Scientist: The target is a DUF1971 domain-containing protein from Sphingomonadaceae: MTVPIAERGPPLPSGARAYRRIGPFGADAIPAGLLRRHDLKEGAWGLLSVLAGSIRFHWDDETGGARLLKTGDTMLIPPCVPHHLERQGSVTIEIAFCAP

The starting antibody Fv, numbered sequentially along each chain, is: VH: EVQLLESGGGLVQPGGSLRLSCAASGFTLSDFHMSWVRQAPGKGLEWVSSITRFLGDTYYADSVKGRFTISRDNSKNTLYLQMNSLRAEDTAVYYCARFRAFNPRSPNELPVWGQGTTVTVSS VL: QAVLTQPASLSASPGASASLTCTLRSGINVDDVSIYWYQQKPGSPPQYLLRYDSDSDKQQGSGVPSRFSGSKDASANAGILLISGLQSEDEADYYCMILYFRGVVFGGGTKLTVL

Predicted starting complex, target first:
């Protein structure tokens, strides 16, 4: 992707590669675990891309915050930071999981 | 300062092959999504292919999938489009473009177009 | 059905305003996308004009006069390029574009004629 939206660190390490991809998911096909509070294991980063439509992204850590991700946005999800997605309407998303 | 320069266009027979090049200057090509866009004579703009930064995932329009291959050579800061099994409908000016891709909030990621290179597919 | 639809042509007088529309197909909400606008003159590559998502999330291209502006009409599901104070050099083809499924999609273009 271009520059992902980076609201939490650490950043994606130099030389990181995607080791798994999930999706694309339409709104009704998004795995339920993504809609509940969860995190990535240590050493794993996520790149959440919105391919069409929009979806609300929530940080569930101490700082909190939410933002609407629109078509073309990519969110960087660092290891061990709790978060969840909230459906708004029509959306198609894809997630790449990356590690050094 | 930021520039894209296409080359490698020409006249080719149907079924032939051609490789287009796009030399980038003023920025590091692998830090950006890069695209090929074409314009047939008297027609509008048509997206052809993209390659993503760092991970290098490639995407193609349905009209060229399986026949065209986008790639880059980071040591030469150059983007390529390998075009195989060319058809008359591939006749166009081909532009290399850096779109202000998927993070529009970065001020140093303005869209940039090359000057284009012409491909003519004719028997 | 085309993803983005633009009228093929539009005419307006010098000094007047022109409103160029870019209508998204049913199933794509204009509020979910940034609309990019490009100007192209004969024999030249397209040039970036501006991007509009909202009044708080927009970008003017380098050197593009402020008389070029973007907006959205949610009821028509369309992006709008407004050109005020039309000048003869504004005669050109205008394309809208959106990011779509890891690529981009262009409208068919509008040929703007300034008397």
């Amino acid at each position: 992707m271009t520059v992902p939206i980076a609201e939490r660190g650490p950043p994606l390490p130099s030389g990181a590669r995607a080791y798994r991809r999930i999706g694309p998911f339409g709104a009704d096909a998004i795995p339920a675990g993504l809609l509940r509070r969860h995190d990535l294991k240590e050493g794993a980063w996520g790149l959440l891309s919105v391919l069409a439509g929009s979806i609300r992204f929530h940080w569930d850590d101490e700082t909190g915050g939410a933002r609407l991700l629109k078509t073309g946005d990519t969110m960087l999800i660092p290891p061990c930071v709790p978060h969840h997605l909230e459906r708004q309407g029509s959306v198609t998303i894809e997630i790449a999981f990356c590690a050094p | 300062e930021v520039q894209l320069l296409e080359s490698g266009g020409g006249l080719v027979q149907p079924g032939g092959s051609l490789r287009l090049s796009c030399a980038a200057s003023g920025f590091t090509l692998s830090d950006f999504h890069m695209s090929w866009v074409r314009q047939a004579p008297g027609k509008g703009l048509e997206w052809v292919s993209s390659i993503t930064r760092f991970l290098g995932d490639t995407y193609y329009a349905d009209s060229v999938k399986g026949r065209f291959t986008i790639s880059r050579d980071n040591s030469k800061n150059t983007l390529y489009l390998q075009m195989n099994s060319l058809r008359a409908e591939d006749t166009a000016v081909y532009y290399c473009a850096r779109f202000r891709a998927f993070n529009p909030r970065s001020p140093n990621e303005l869209p940039v177009w090359g000057q284009g290179t012409t491909v003519t597919v004719s028997s | 059905q085309a993803v983005l639809t633009q009228p093929a042509s539009l005419s307006a007088s010098p000094g007047a305003s022109a409103s160029l529309t870019c209508t998204l197909r049913s199933g794509i909400n204009v509020d979910d996308v940034s609309i990019y606008w490009y100007q192209q003159k004969p024999g030249s590559p397209p040039q970036y004009l501006l991007r509009y998502d909202s009044d708080s999330d927009k970008q003017q291209g380098s050197g593009v006069p402020s008389r070029f502006s973007g907006s959205k009409d949610a009821s028509a599901n369309a992006g709008i390029l407004l050109i005020s104070g039309l000048q003869s050099e504004d005669e050109a083809d205008y394309y809208c574009m959106i990011l779509y499924f890891r690529g981009v999609v262009f409208g068919g273009g509008t040929k703007l004629t300034v008397l």

All structures and effects on binding here are computed, not measured.

The first variant is H:E109V+L:D53G, with H: and L: marking the heavy and light chains and target residues left unprefixed. What happens?

Colleague: H:E109 has no stable target contact, while L:D53 in CDR-L2 forms a salt bridge with K70. The modelled interface deteriorates sharply, and no reliable pose emerges. Losing the bridge is a plausible cause, though either replacement could be responsible.

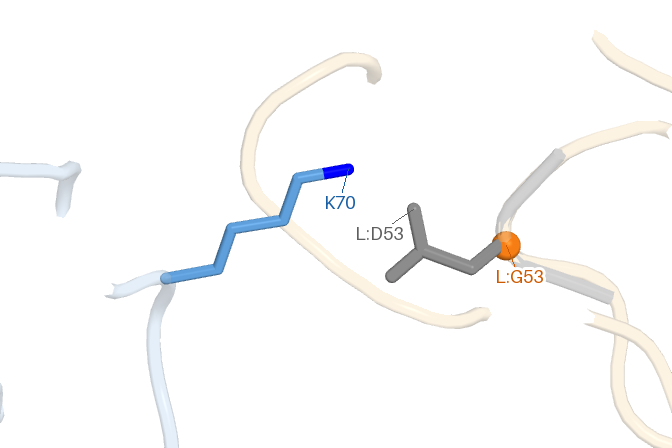
L:D53G beside K70, with the old side chain gray, the new residue orange and the target blue. Throughout, dashed lines are the polar contacts of just the one model drawn; the text follows the consensus of the predictions, so the two can differ.

Scientist: What about H:H33F+L:D31S?

Colleague: H:H33 in CDR-H1 lies against M1 and T2 and hydrogen-bonds to the T2 backbone, while the backbone of L:D31 in CDR-L1 bonds to K70. The pair is predicted to be neutral, so the baseline stays. Phenylalanine makes no lasting contact, but serine keeps the K70 bond, which needs no particular side chain.

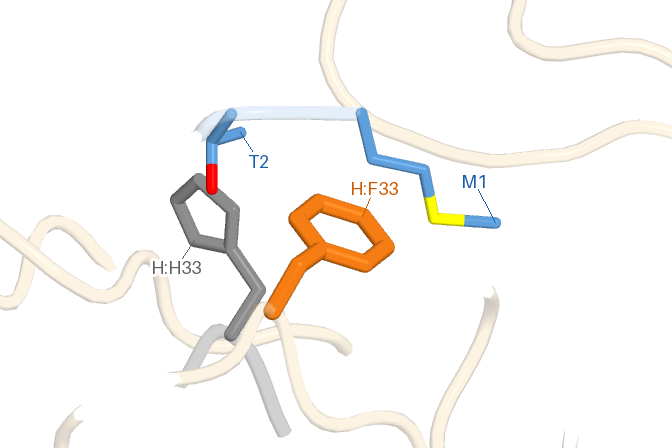
H:H33F with target residues M1 and T2.

Scientist: And H:H33D+L:L99F?

Colleague: This replaces the same histidine, along with a CDR-L3 leucine that grazes T71 and G72. The modelled interface improves greatly, and this becomes the baseline. H:D33 rests against M1 and hydrogen-bonds to its backbone, while L:F99 lightly touches M1, T71 and G72. A small acceptor and a larger ring may suit the target's N-terminus, but their contributions aren't separated.

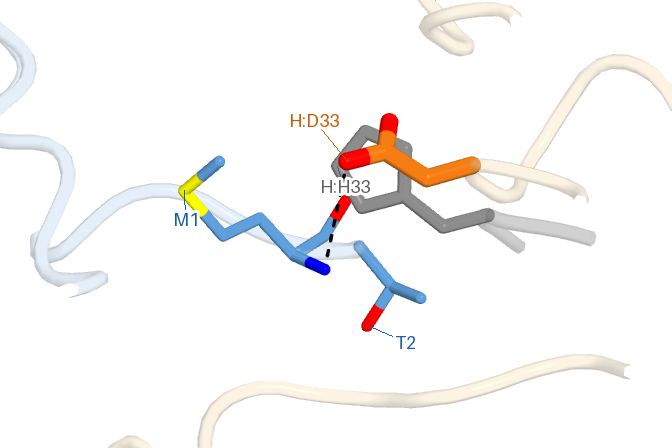
H:H33D with target residues M1 and T2.

Scientist: How does L:D53E fare?

Colleague: The aspartate pairs with K70, and lengthening it is computed to be unfavorable. Glutamate keeps the salt bridge and also lies against the lysine, so the contacts don't explain the loss. Perhaps the longer, more flexible side chain costs more to hold in place.

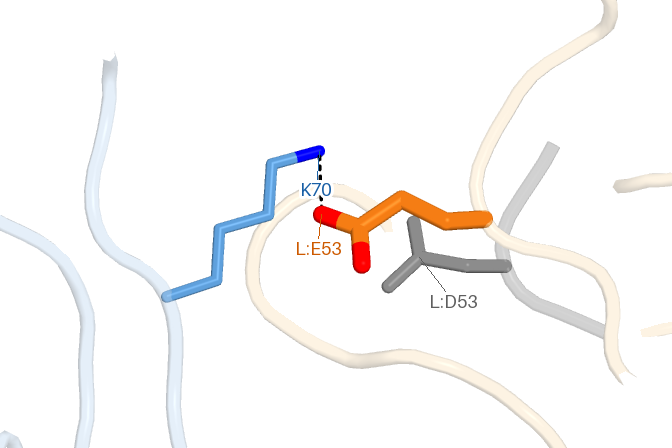
L:D53E beside the target's K70.

Scientist: What does H:D57W+H:R100T do?

Colleague: H:D57 in CDR-H2 forms a salt bridge with R21, and H:R100 in CDR-H3 brushes M1 and T2. The variant is predicted to be strongly deleterious, with no dependable pose. Trading a charge partner for a bulky ring may contribute, as may losing the arginine.

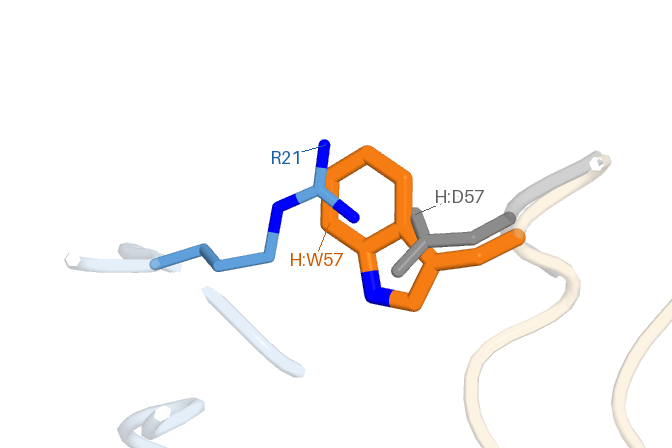
H:D57W beside the target's R21.

Scientist: Suppose the replacements are H:R100Y+H:R105L?

Colleague: Of these CDR-H3 arginines, H:R100 skims M1 and T2, and H:R105 has no persistent contact in the baseline. The modelled interface deteriorates. Tyrosine meets V3 and leucine meets A6, but L:D32 loses a backbone hydrogen bond to T71. The new nonpolar contacts may come at the expense of the light chain's fit.

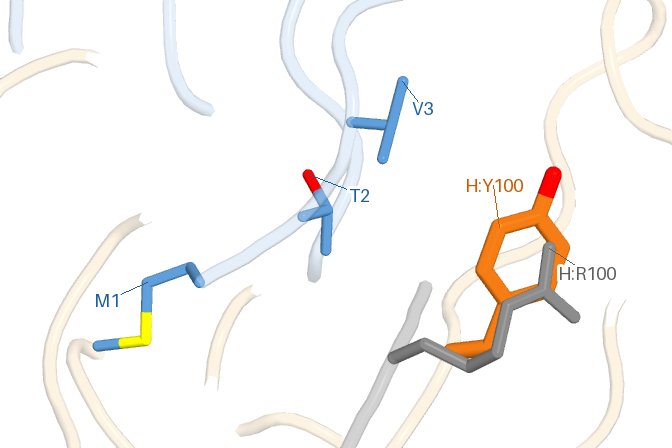
H:R100Y with target residues M1, T2 and V3.

Scientist: What about L:R102F alone?

Colleague: This CDR-L3 arginine lies against L51 and forms a salt bridge with E94. Its replacement is computed to be highly unfavorable, leaving the binder's placement uncertain. Phenylalanine could cover a leucine but cannot pair with glutamate, which suggests that the charge matters.

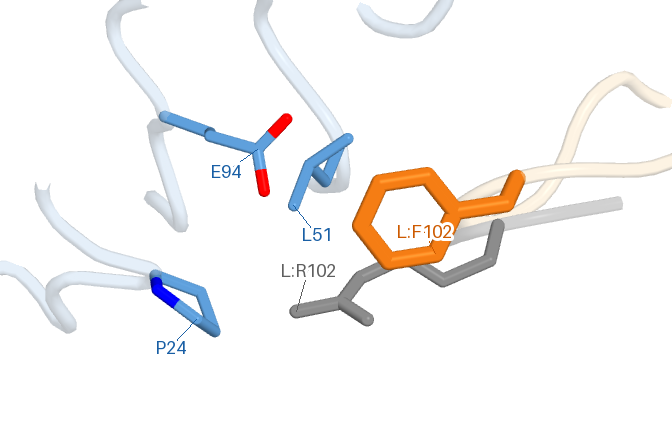
L:R102F with target residues P24, L51 and E94.

Scientist: And L:Y100A, in the same loop?

Colleague: The tyrosine makes only glancing contact with L51, A52 and T71. With alanine, the modelled interface deteriorates severely and no trustworthy pose remains. Such light contacts hardly account for that, so the ring may support the shape of CDR-L3.

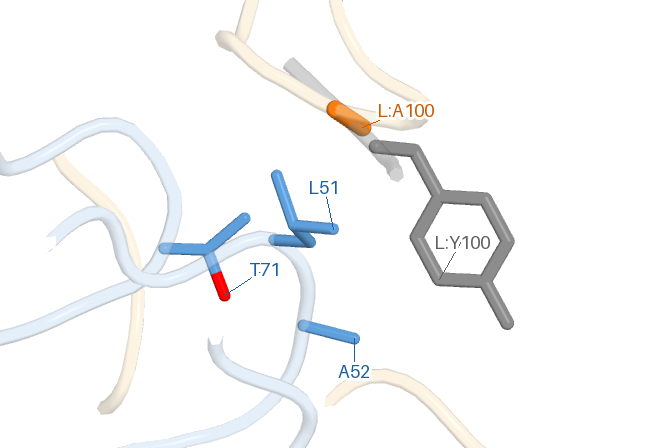
L:Y100A with target residues L51, A52 and T71.

Scientist: How does H:L55D+H:R100L compare with the baseline?

Colleague: H:L55 in CDR-H2 sits against A18, and H:R100 grazes M1 and T2. The pair is predicted to be deleterious. Aspartate gains a salt bridge with R21 and leucine contacts T2, but L:V33 comes away from T71. Since H:D57 already pairs with R21, another acid may add too little to offset the lost packing.

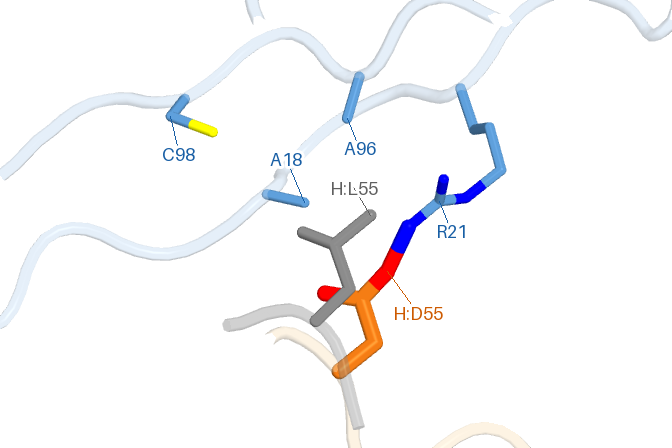
H:L55D with target residues A18, R21, A96 and C98.

Scientist: What comes of L:D32Y+L:F99S?

Colleague: L:D32 in CDR-L1 nestles against G53 and S54, hydrogen-bonds to S54, and bonds through its backbone to T71. L:F99 brushes M1, T71 and G72. The computed effect is very unfavorable, and no pose is convincing. Tyrosine may crowd a snug polar site, or serine may leave a gap where the ring sits.

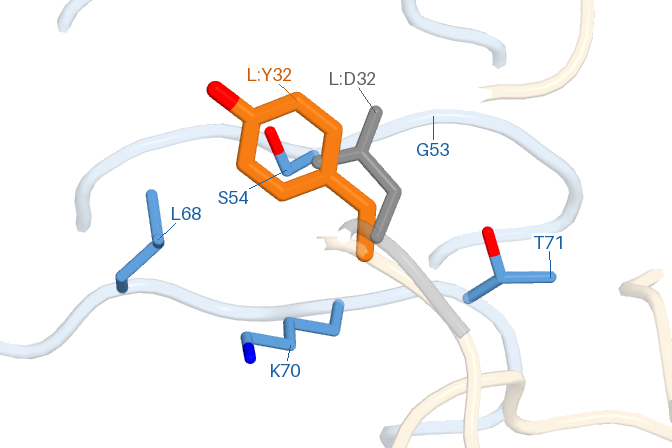
L:D32Y laid onto the baseline pose, with target residues G53, S54, L68, K70 and T71.

Scientist: What does H:R100K change?

Colleague: The arginine just reaches M1 and T2. Lysine is predicted to be neutral and isn't carried forward. It hydrogen-bonds to the G72 backbone while H:D33 loses its packing against M1, so gain and loss may cancel.

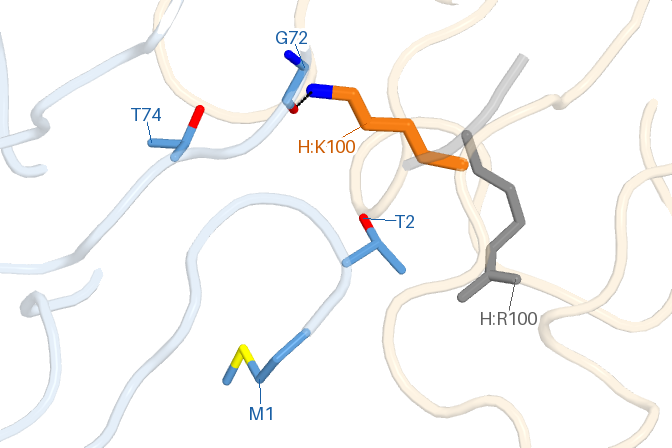
H:R100K with target residues M1, T2, G72 and T74.

Scientist: And H:L55V+L:F99L?

Colleague: This shortens the leucine touching A18 and restores the original residue in place of the ring near M1, T71 and G72. The modelled interface deteriorates markedly. Valine has no stable contact, and L:L99 skims T71 and G72 but misses M1. Both positions may need the extra reach, although neither is isolated here.

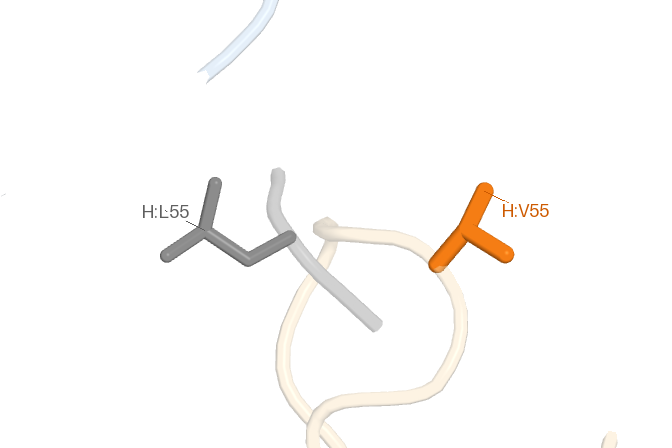
H:L55V, with the baseline binder laid onto the variant's pose.

Scientist: What happens with H:D57F?

Colleague: It removes the aspartate paired with R21, and is computed to be unfavorable. The ring lies against A18, R21 and A96, but the salt bridge goes, as does the packing of L:D32 against S54. Broader contact apparently cannot replace the complementary charge.

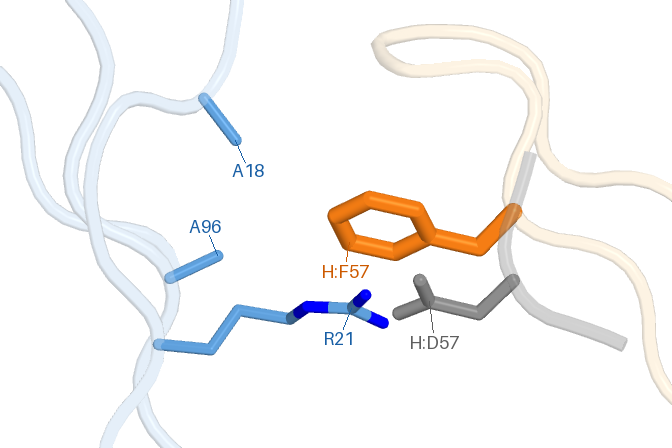
H:D57F with target residues A18, R21 and A96.

Scientist: How about H:F102R?

Colleague: In the baseline, this CDR-H3 phenylalanine has no lasting target contact. The replacement is predicted to be beneficial and joins the baseline. The pose shifts, yet arginine finds no steady partner either, so direct contacts leave the gain unexplained.

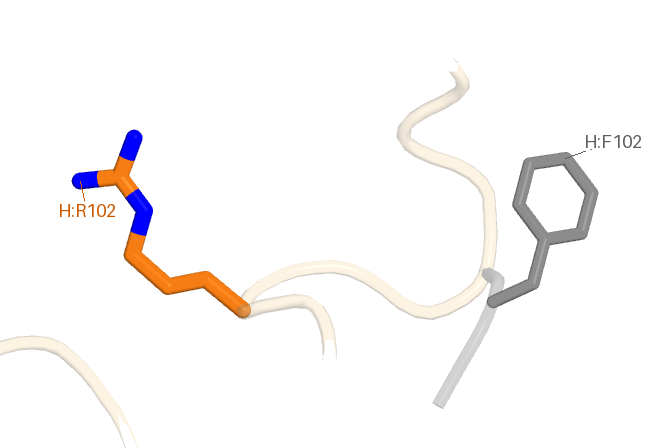
H:F102R, with the previous binder laid onto the variant's pose.

Scientist: What does L:Y100I give?

Colleague: Again the tyrosine only brushes L51, A52 and T71. Isoleucine is predicted to be strongly deleterious, with no well-defined pose. Taken with alanine, this suggests that being nonpolar is not enough, and that the ring or its hydroxyl has a structural role.

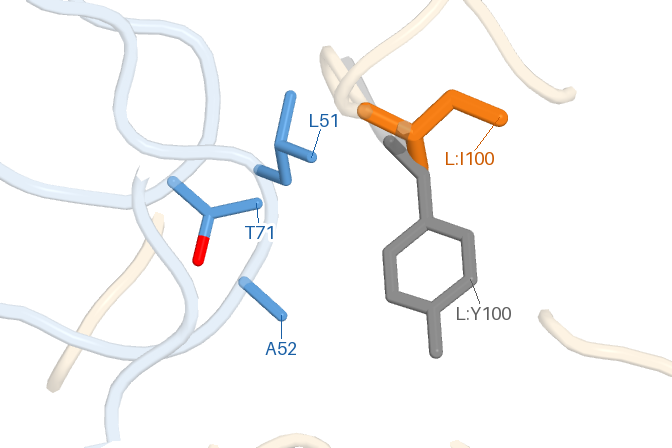
L:Y100I laid onto the baseline pose, with target residues L51, A52 and T71.

Scientist: And H:N103L+L:F101Y?

Colleague: H:N103 in CDR-H3 has no stable contact at this stage. L:F101 in CDR-L3 covers L51, A52 and T92 and shares a backbone hydrogen bond with L51. The modelled interface improves, and both replacements are kept. Leucine meets I5, while tyrosine retains the ring's contacts and adds a hydrogen bond to T92. The pose shifts too: H:F54 leaves L47, and H:R102 now lies against K70 and forms a salt bridge with D73. Any of these new contacts could contribute.

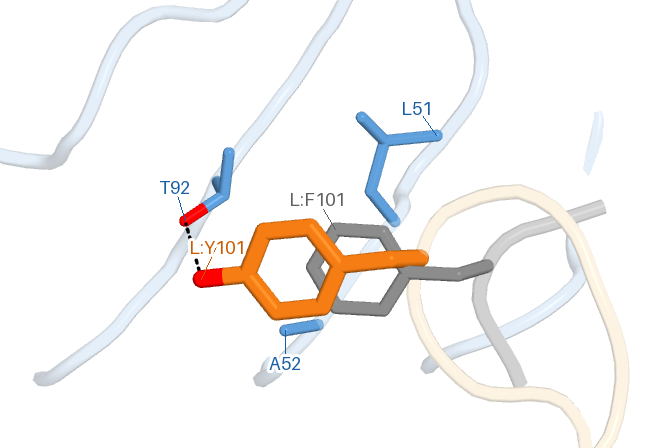
L:F101Y with target residues L51, A52 and T92.

Scientist: What is the effect of H:F99T+H:R105L?

Colleague: Neither CDR-H3 residue consistently touches the target. The pair is computed to be unfavorable. The new residues make no steady contact either, so the cause is unclear, though the loop's conformation might be affected.

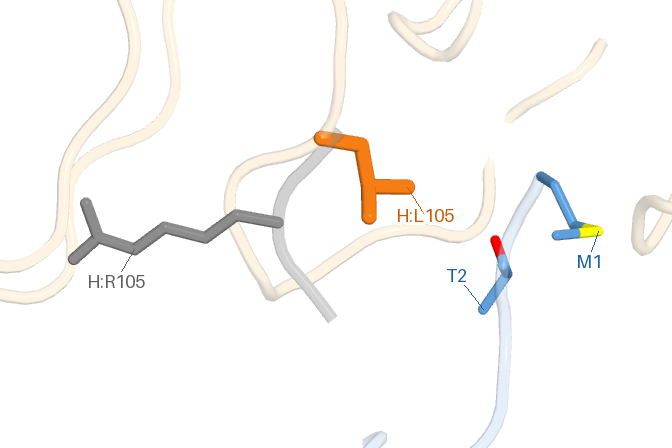
H:R105L with target residues M1 and T2.

Scientist: How does L:V33H+L:V104L fare?

Colleague: L:V33 in CDR-L1 rests on T71, and L:V104 in CDR-L3 has no regular target partner. The variant is predicted to be deleterious. Histidine still touches T71 and leucine gains no contact, but L:Y101 loses its hydrogen bond to T92. The larger side chains may nudge the light-chain loops out of position.

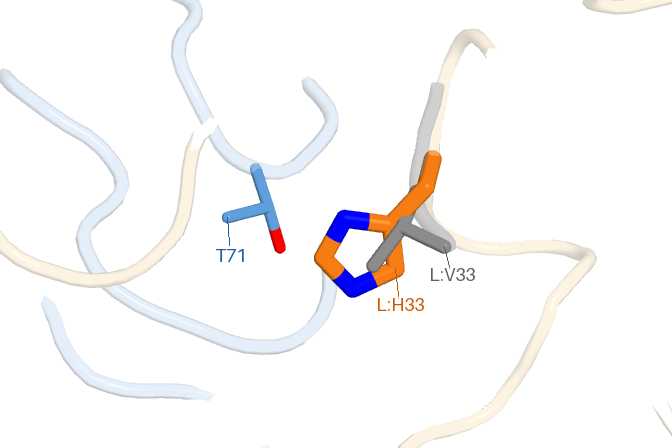
L:V33H beside the target's T71.

Scientist: Which design is best overall?

Colleague: The one carrying H:H33D+H:F102R+H:N103L+L:L99F+L:F101Y, whose modelled interface is greatly improved over the start and confidently placed: VH: EVQLLESGGGLVQPGGSLRLSCAASGFTLSDFDMSWVRQAPGKGLEWVSSITRFLGDTYYADSVKGRFTISRDNSKNTLYLQMNSLRAEDTAVYYCARFRARLPRSPNELPVWGQGTTVTVSS VL: QAVLTQPASLSASPGASASLTCTLRSGINVDDVSIYWYQQKPGSPPQYLLRYDSDSDKQQGSGVPSRFSGSKDASANAGILLISGLQSEDEADYYCMIFYYRGVVFGGGTKLTVL

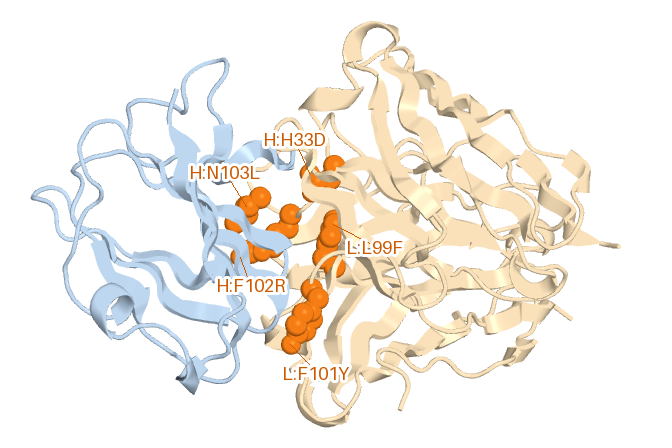
The final complex, with the target pale blue, the binder pale orange and side chains that differ from the start as orange spheres.

Scientist: So what does this target want from a binder?

Colleague: The predictions favor complementary charges: aspartate at L:53 for K70 and at H:57 for R21, and arginine at L:102 for E94 and at H:102, which reaches D73 in the final pose.

They also favor a close light-chain fit. L:D32 hydrogen-bonds to S54 and T71, the small L:V33 rests on T71, and L:F99 lies against G72. L:Y101 offers a ring to L51 and A52 and a hydrogen bond to T92, while L:Y100 seems to need its tyrosine despite scant contact.

On the heavy chain, nonpolar side chains meet nonpolar partners, with H:L55 on A18, H:L103 on I5 and H:P104 on V3 and P4. H:D31 and H:R53 hold the target's N-terminus, where H:D33 no longer makes a steady contact. Preferences drawn from paired replacements remain tentative.

The predictions argue against swapping salt bridges for aromatic rings, lengthening L:D53, or gaining contacts while loosening the light chain's hold on S54, T71 and T92. They also caution against assuming that a residue with little target contact is free to change.